The target was an FeS cluster biogenesis domain-containing protein.

Target sequence: MTFFVADDAFDYIVEARNNAGKQHCDYMRVYIREDVKSCCGPAYGFEFAEYSEPQDYYLPFEKRGVGILRVLIDPKWKDILNNVEIVLVDMPMVPMGKGLKIKNPNVRSKCACGN

Starting minibinder sequence: SRRERAERLLREIGLDRGTESLSEQQLDAVISLLGPYIENTPANIAYFPAKDPGEQYVAFYAEVNLSPEERAERLAAQREWLREHGFPPVDDEQ

Here is the predicted structure of the unmutated complex.
């Protein structure tokens, strides 16, 4: 299973963890939000976590001088989250002016409730 | 309800027309953008639909102490983003 985090996106995530007071959470769980209907592909969710589950897929990321981030993925989401890429983008409408864009090559249908 | 809350927030910034057509994902985006500034609700993570299929935006929020000027500037940027992404549909010929 592969999962990509751009260098500047990594920095942003580590900063976000620190700003949330979650420095004790080594893990970031990436999942599909089941509480939101989406006709244009998956609705992704993110959660900082202290603990993993034994069955989780584990994807370590690290950057010297910045920190360590351990991505956890429930096996039931393996196929849909495989090859997902996270990049940093400018978002002037949010408090920090930046955010993440999640790109999923597994989703190709045009948005018109094509499912 | 989610719809009632989002519609109230949009009314606070003058985008209160055509809101009945908003999807659940769009209503969540409105609440995530405007709630922290108008209702003082905490928001740790905000999720926003993207134009391309399979893409999504995510912003991690922190508590910030904004001056009145900074707050107004942020709300103006949020209003512009909502209009650009069709939240709610633009029917402003006025």
């Amino acid at each position: 299973m592969t999962f990509f985090v751009a260098d500047d996106a990594f920095d942003y995530i580590v900063e976000a963890r620190n700003n949330a007071g979650k420095q004790h959470c080594d893990y970031m769980r990436v999942y599909i939000r089941e509480d939101v209907k989406s006709c244009c592909g998956p609705a992704y969710g993110f959660e900082f976590a202290e603990y993993s589950e034994p069955q989780d897929y584990y994807l370590p990321f690290e950057k010297r001088g910045v920190g360590i981030l351990r991505v956890l993925i429930d096996p039931k989401w393996k196929d849909i989250l495989n090859n997902v890429e996270i990049v940093l983008v400018d978002m002037p409408m949010v408090p920090m002016g930046k955010g993440l864009k999640i790109k999923n090559p597994n989703v190709r249908s045009k948005c018109a409730c094509g499912n | 309800s989610r719809r009632e809350r989002a519609e109230r927030l949009l009314r606070e910034i003058g985008l209160d027309r055509g809101t009945e057509s908003l999807s659940e994902q769009q209503l969540d985006a409105v609440i995530s953008l405007l709630g922290p500034y108008i209702e003082n609700t905490p928001a740790n993570i905000a999720y926003f639909p993207a134009k391309d299929p399979g893409e999504q935006y995510v912003a991690f929020y922190a508590e910030v102490n904004l001056s009145p000027e900074e707050r107004a500037e942020r709300l103006a940027a949020q209003r512009e983003w909502l209009r650009e992404h069709g939240f709610p549909p633009v029917d402003d010929e006025q």

All structures and changes in binding were predicted by computation, and none was checked by measurement.

The first mutant of the binder was F48A+E55F. In strand 1, F48 had rested against target M91 and V94, while E55 in strand 2 had touched target K103 and formed a salt bridge with K101. Predicted affinity decreased sharply, and the starting design remained the parent sequence. No reliable complex emerged, so the lost charge pair and the smaller hydrophobic side chain at position 48 were only possible causes.

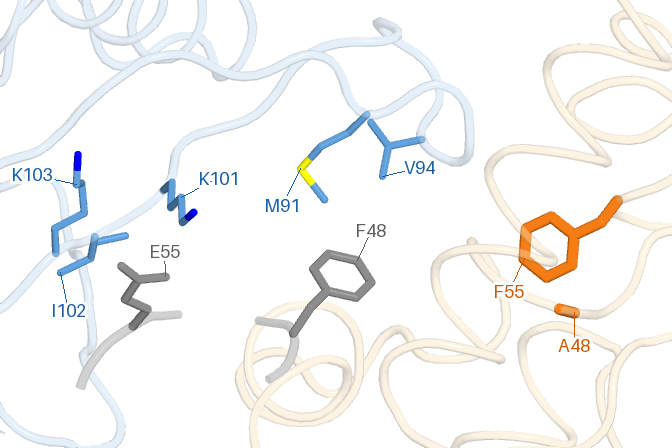
F48A+E55F overlaid on the parent pose near target M91, V94, K101 and K103, with old side chains gray, new ones orange and target residues blue. Only one of the repeated predictions is pictured each time, with dashes for its possible hydrogen bonds; the discussion ignores those that don't recur across predictions.

Y37L+W81F changed a helix 2 tyrosine that lay against target P95 and a helix 3 tryptophan that contacted target M93. Computed binding went up, and this mutant became the parent sequence. L37 made no lasting contact with the target, whereas F81 still met M93, suggesting that a smaller ring sufficed beside the methionine. Binder F48 lost its packing on target M91 and V94. The contacts did not clearly explain the gain.

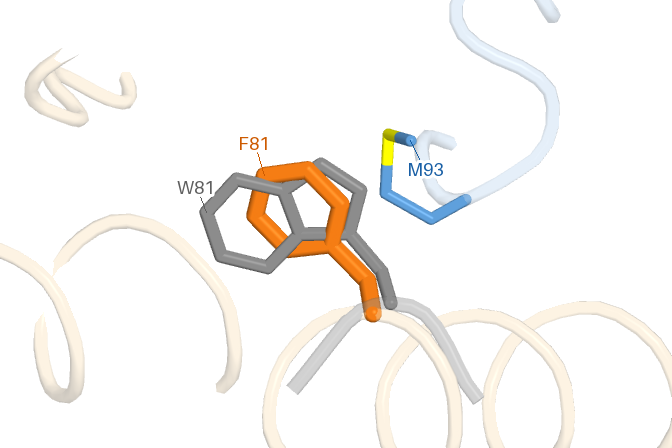
W81F beside target M93.

Both edits in Q25A+D28E fell in helix 2. Q25 had touched target S38, and D28 had formed a salt bridge with target R33 while lying against V36 and near the like-charged D35. Predicted affinity decreased. E28 kept the salt bridge but lost the V36 contact, and A25 only grazed target V36 and K37. A looser fit along this target loop may have been responsible.

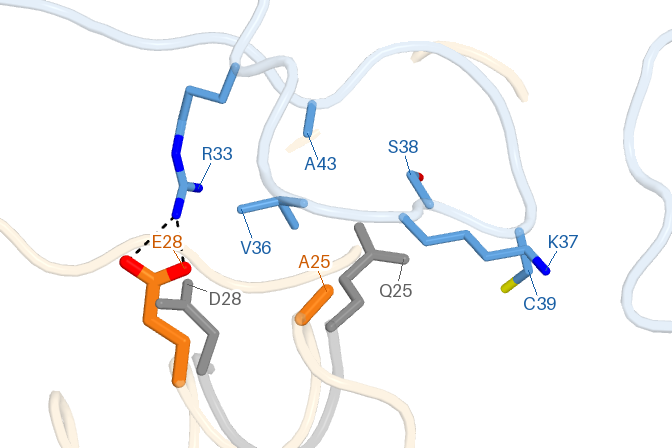
Q25A+D28E with target R33, V36, K37 and S38.

In E55D+A62G, the glutamate that paired with target K101 and touched K103 was shortened, and a loop alanine next to target N19 lost its methyl group. Computed binding was essentially unchanged, so the parent sequence was retained. D55 contacted both lysines without the salt bridge and hydrogen-bonded to the backbone of target N104. G62 brushed target P95 and M96, and binder Y61 gained a backbone hydrogen bond with M96. The new bonds may have offset the losses.

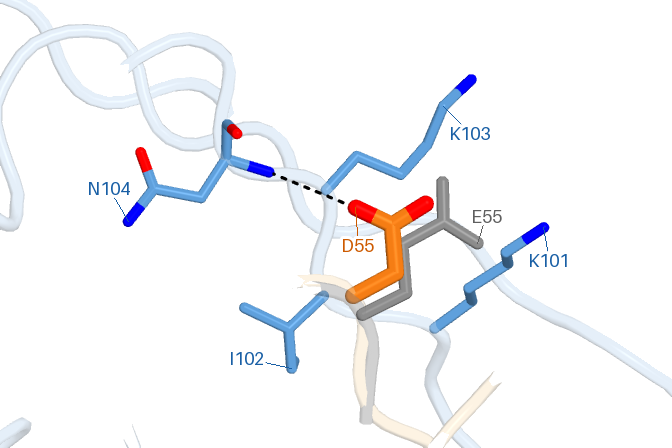
E55D near target K101, K103 and N104.

E24Q+P53S altered two residues with only glancing contacts: E24 in helix 2, near target V36 and K37, and the loop residue P53, near target V107. The result was a large decrease in predicted affinity, and the binder could not be placed with confidence. Such light contacts did not explain the loss, although proline may have stiffened the loop leading into strand 2.

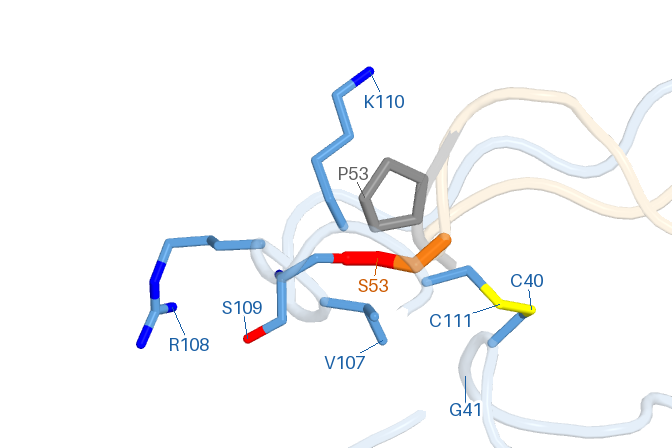
P53S near target C40, G41 and V107 through C111.

The next mutant was Q56F+A62P. Q56 in strand 2 had packed against target Y44 and hydrogen-bonded to its backbone, while also pairing backbone to backbone with target I102; A62 had touched target N19. Predicted affinity increased, and both edits entered the parent sequence. F56 kept the backbone pairing and packed against both Y44 and I102, P62 reached target M96 as well as N19, and binder Q25 gained hydrogen bonds to the backbone of target C39 through G41. Added nonpolar packing plausibly outweighed the lost glutamine bond, though neither edit was tested alone.

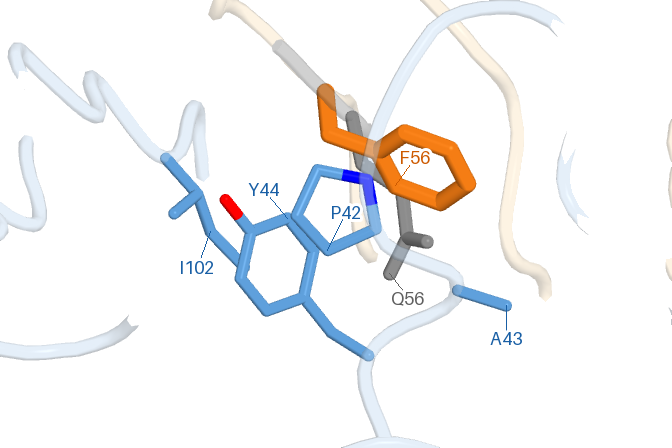
Q56F beside target Y44 and I102.

D28Y+F60I replaced the aspartate facing target R33 and V36, together with a strand 2 phenylalanine that lay among target Y12, A16 and F48 and bonded to Y12 through its backbone. Computed binding went down steeply, leaving no dependable pose. Tyrosine could not supply a negative charge for the arginine, and branched isoleucine may have been a poor substitute for a flat ring among aromatic neighbors.

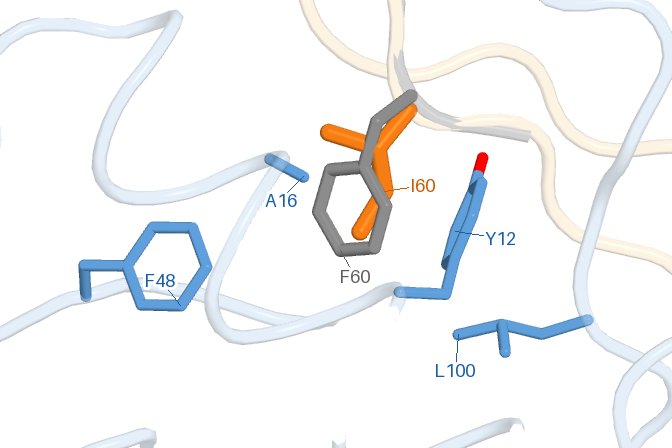
F60I among target Y12, A16, F48 and L100.

A77S+F81N put polar side chains at two helix 3 positions that had both packed against target M93. Predicted affinity decreased greatly. S77 had no persistent target contact, although N81 still touched M93 and hydrogen-bonded to its backbone. Elsewhere, binder R2 lost its bond to the backbone of target D35, and Q25 lost those to target C39 and C40. The methionine probably favored nonpolar surroundings over an added hydrogen bond.

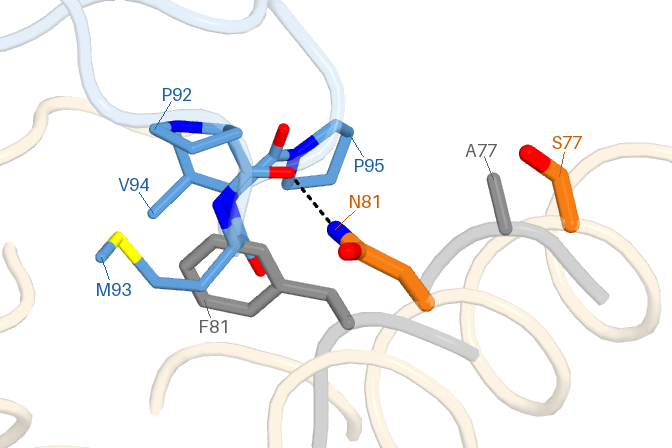
A77S+F81N near target P92 through P95, with the parent binder overlaid on the new pose.

A59L+R74A enlarged a strand 2 alanine that touched target M91 and V94, and removed a helix 3 arginine that hydrogen-bonded to the V94 backbone. There was no appreciable change in computed binding, and neither edit was kept. L59 contacted target M91 and G99, A74 only skimmed target M93, and binder F81 gained contact with M91. Either the arginine contributed little or the new packing compensated for it.

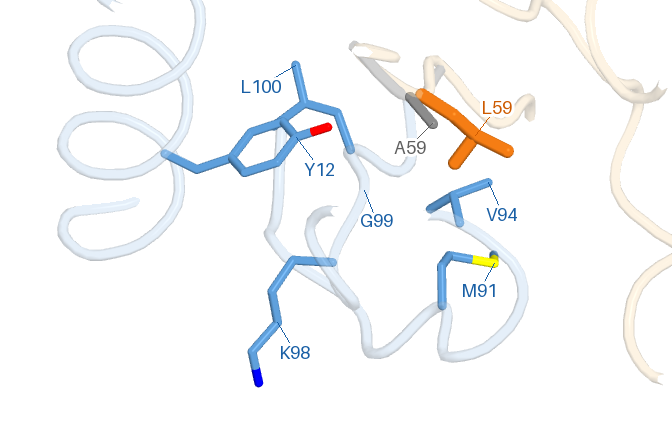
A59L near target M91, V94 and G99.

In E24F+F56A, a ring was introduced where glutamate had lightly touched target V36 and K37, and the ring lying against target Y44 and I102 was removed. Computed binding went down by a wide margin. F24 packed against K37, while A56 retained the Y44 contact and the backbone bond but no longer packed against I102. Binder Q25 also lost its bonds to target C39 through G41. Strand pairing may have needed the support of a larger side chain, though the lost charge at position 24 could also have mattered.

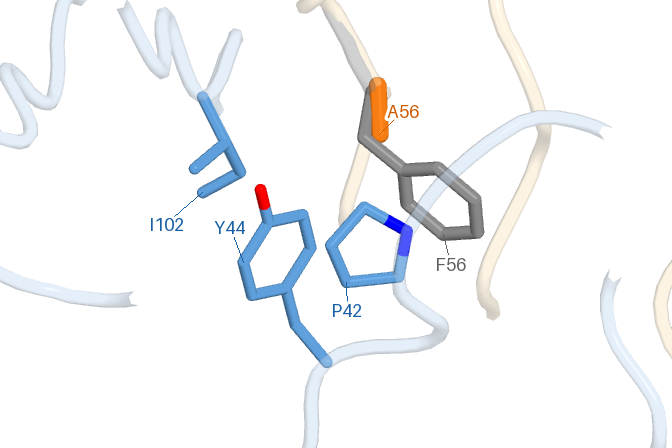
F56A with target P42, Y44 and I102.

I45F+V58D edited two strand residues that both contacted target F46; V58 had also packed against target I102 and paired with the backbone of L100. A steep decrease in predicted affinity followed, with no trustworthy model of the complex. Burying a carboxylate against this hydrophobic surface was probably costly, and the larger ring at position 45 may have added crowding.

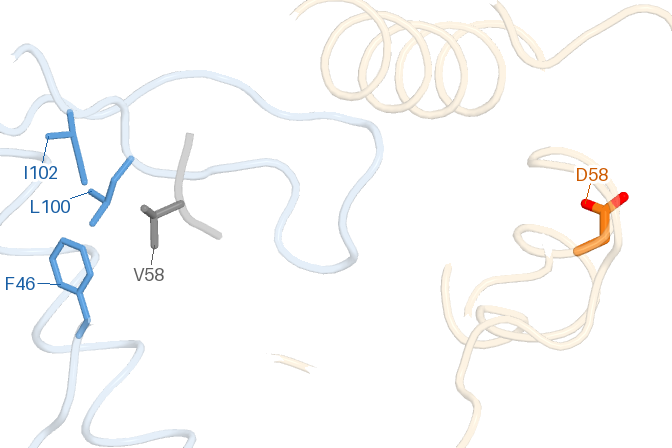
V58D overlaid on the parent pose beside target F46, L100 and I102.

D28Q+A59Y neutralized the aspartate that engaged target R33 and V36, and placed a ring where alanine had touched target M91 and V94. Predicted affinity decreased. Q28 made no stable target contact, and Y59 reached only the same partners as alanine. Binder R2 and Q25 also lost hydrogen bonds to the target backbone. The missing salt bridge and a looser hold on the adjoining target loop offered a likely explanation.

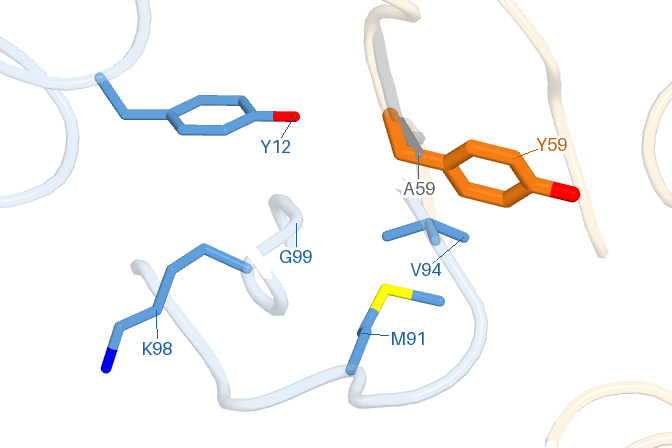
A59Y near target Y12, M91 and V94.

D28E+F81W lengthened the acid facing target R33 and V36, and restored tryptophan where phenylalanine met target M93. Computed binding went down markedly. As in the earlier D28E mutant, the salt bridge survived but the V36 contact did not. W81 still touched M93, and binder Q25 exchanged its bonds to target C39 through G41 for contacts with V36 and S38. Both sites may have suited the smaller residue, but their contributions could not be separated.

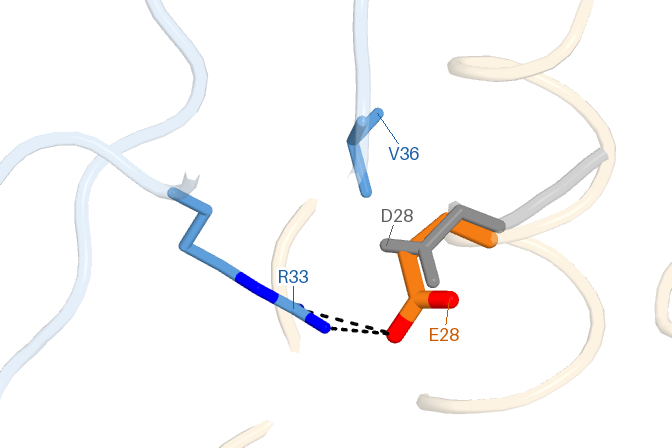
D28E beside target R33 and V36.

A46V+G54D changed a strand 1 alanine with no sustained target contact and a loop glycine whose backbone bonded to that of target N104. Predicted affinity increased greatly, making this mutant the parent sequence. D54 preserved the backbone bond and added packing against target V107, while V46 only grazed target V94. Binder Q25 gained contacts with target V36 and the P42 backbone, and binder R74 with target P95. The new loop contact and valine's preference for strands could each have helped, although the modest contact changes did not fully explain so large a gain.

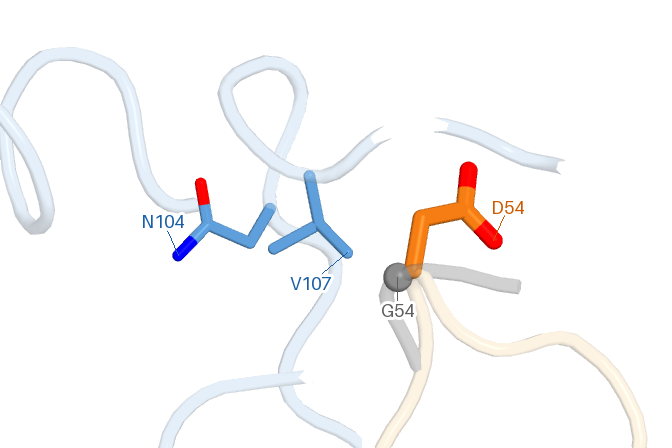
G54D beside target N104 and V107.

P53Y+D54L placed bulkier residues in that binder loop, where P53 had rested on target S109 and D54 had engaged target N104 and V107. Computed binding went down sharply. Y53 contacted target C40 and C111, and L54 met S109, but the N104 backbone bond and the V107 contact were gone. The shape of the loop seemed to matter more than added hydrophobic surface.

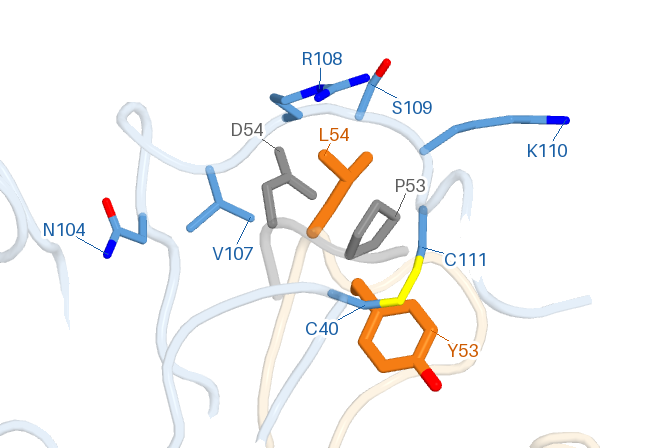
P53Y+D54L with target C40, N104, V107, S109 and C111.

F56R+F60L replaced both phenylalanines of strand 2, one lying against target Y44 and I102 and the other against target Y12, A16 and F48. The mutant showed a large decrease in predicted affinity, and its bound position was uncertain. Arginine probably brought charge into a largely nonpolar site, while leucine, like isoleucine before it, may have failed to reproduce the aromatic packing at position 60.

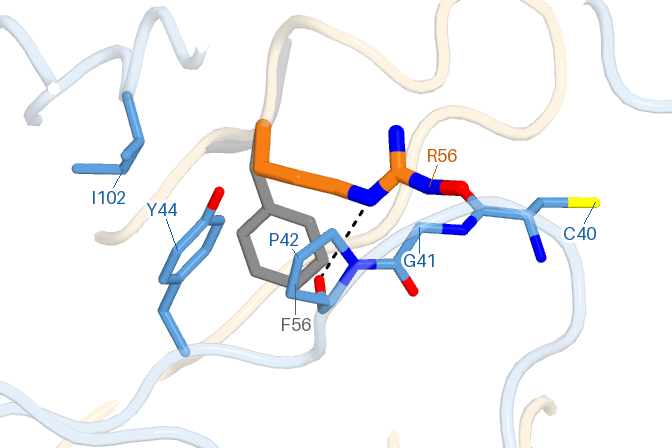
F56R near target P42, Y44 and I102.

E24R+A77G reversed the charge of a helix 2 residue that now lay against target K37, and removed a helix 3 methyl group that touched target M93. Computed binding went down. R24 hydrogen-bonded to the backbone of target D35, while binder R2 lost its own bond there, and G77 scarcely reached M93. A positive charge near the lysine, thinner packing on the methionine and glycine's tendency to loosen helices were all plausible causes.

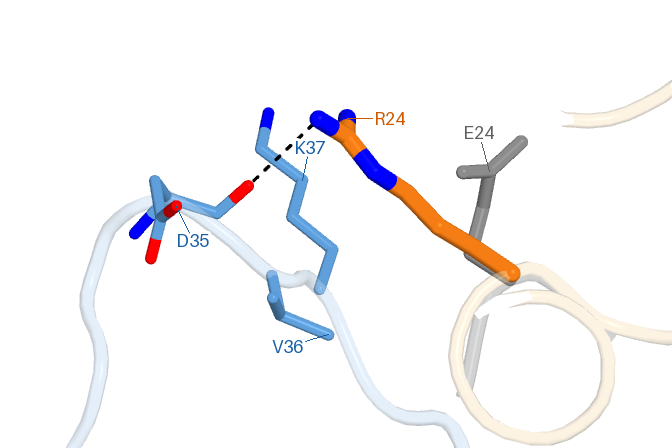
E24R near target D35, V36 and K37.

The best design overall carried Y37L+A46V+G54D+Q56F+A62P+W81F, and its predicted affinity was far higher than that of the starting minibinder.

Final sequence: SRRERAERLLREIGLDRGTESLSEQQLDAVISLLGPLIENTPANIVYFPAKDPDEFYVAFYPEVNLSPEERAERLAAQREFLREHGFPPVDDEQ

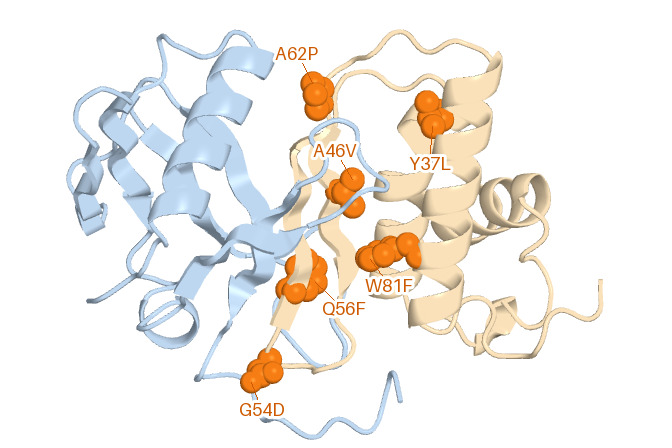
The final complex, with the target pale blue, the binder pale orange and side chains that differ from the start shown as orange spheres.

Taken together, the predictions favored a binder whose strand 2 paired with the backbone of target L100 and I102 and covered the adjoining surface with nonpolar side chains. That meant aromatic rings at binder position 56, against target Y44 and I102, and position 60, against target Y12, A16 and F48, with aliphatic residues at positions 45 and 58 over target F46. Target M93 was best served by binder A77 and F81, and target R33 and V36 by a short acid at position 28, with binder Q25 holding the neighboring target loop. The preferred strand was flanked by P53 and D54 at one end and P62 at the other, with V46 in strand 1.

Because edits came in pairs, these single-position preferences remained inferences. E55D+A62G and A59L+R74A were tolerated. The predictions argued against charge at binder positions 56 and 58, loss of the ring at 56 or 60, polar residues or glycine around target M93, replacement of binder E24 or D28, and bulky hydrophobic residues at positions 53 and 54.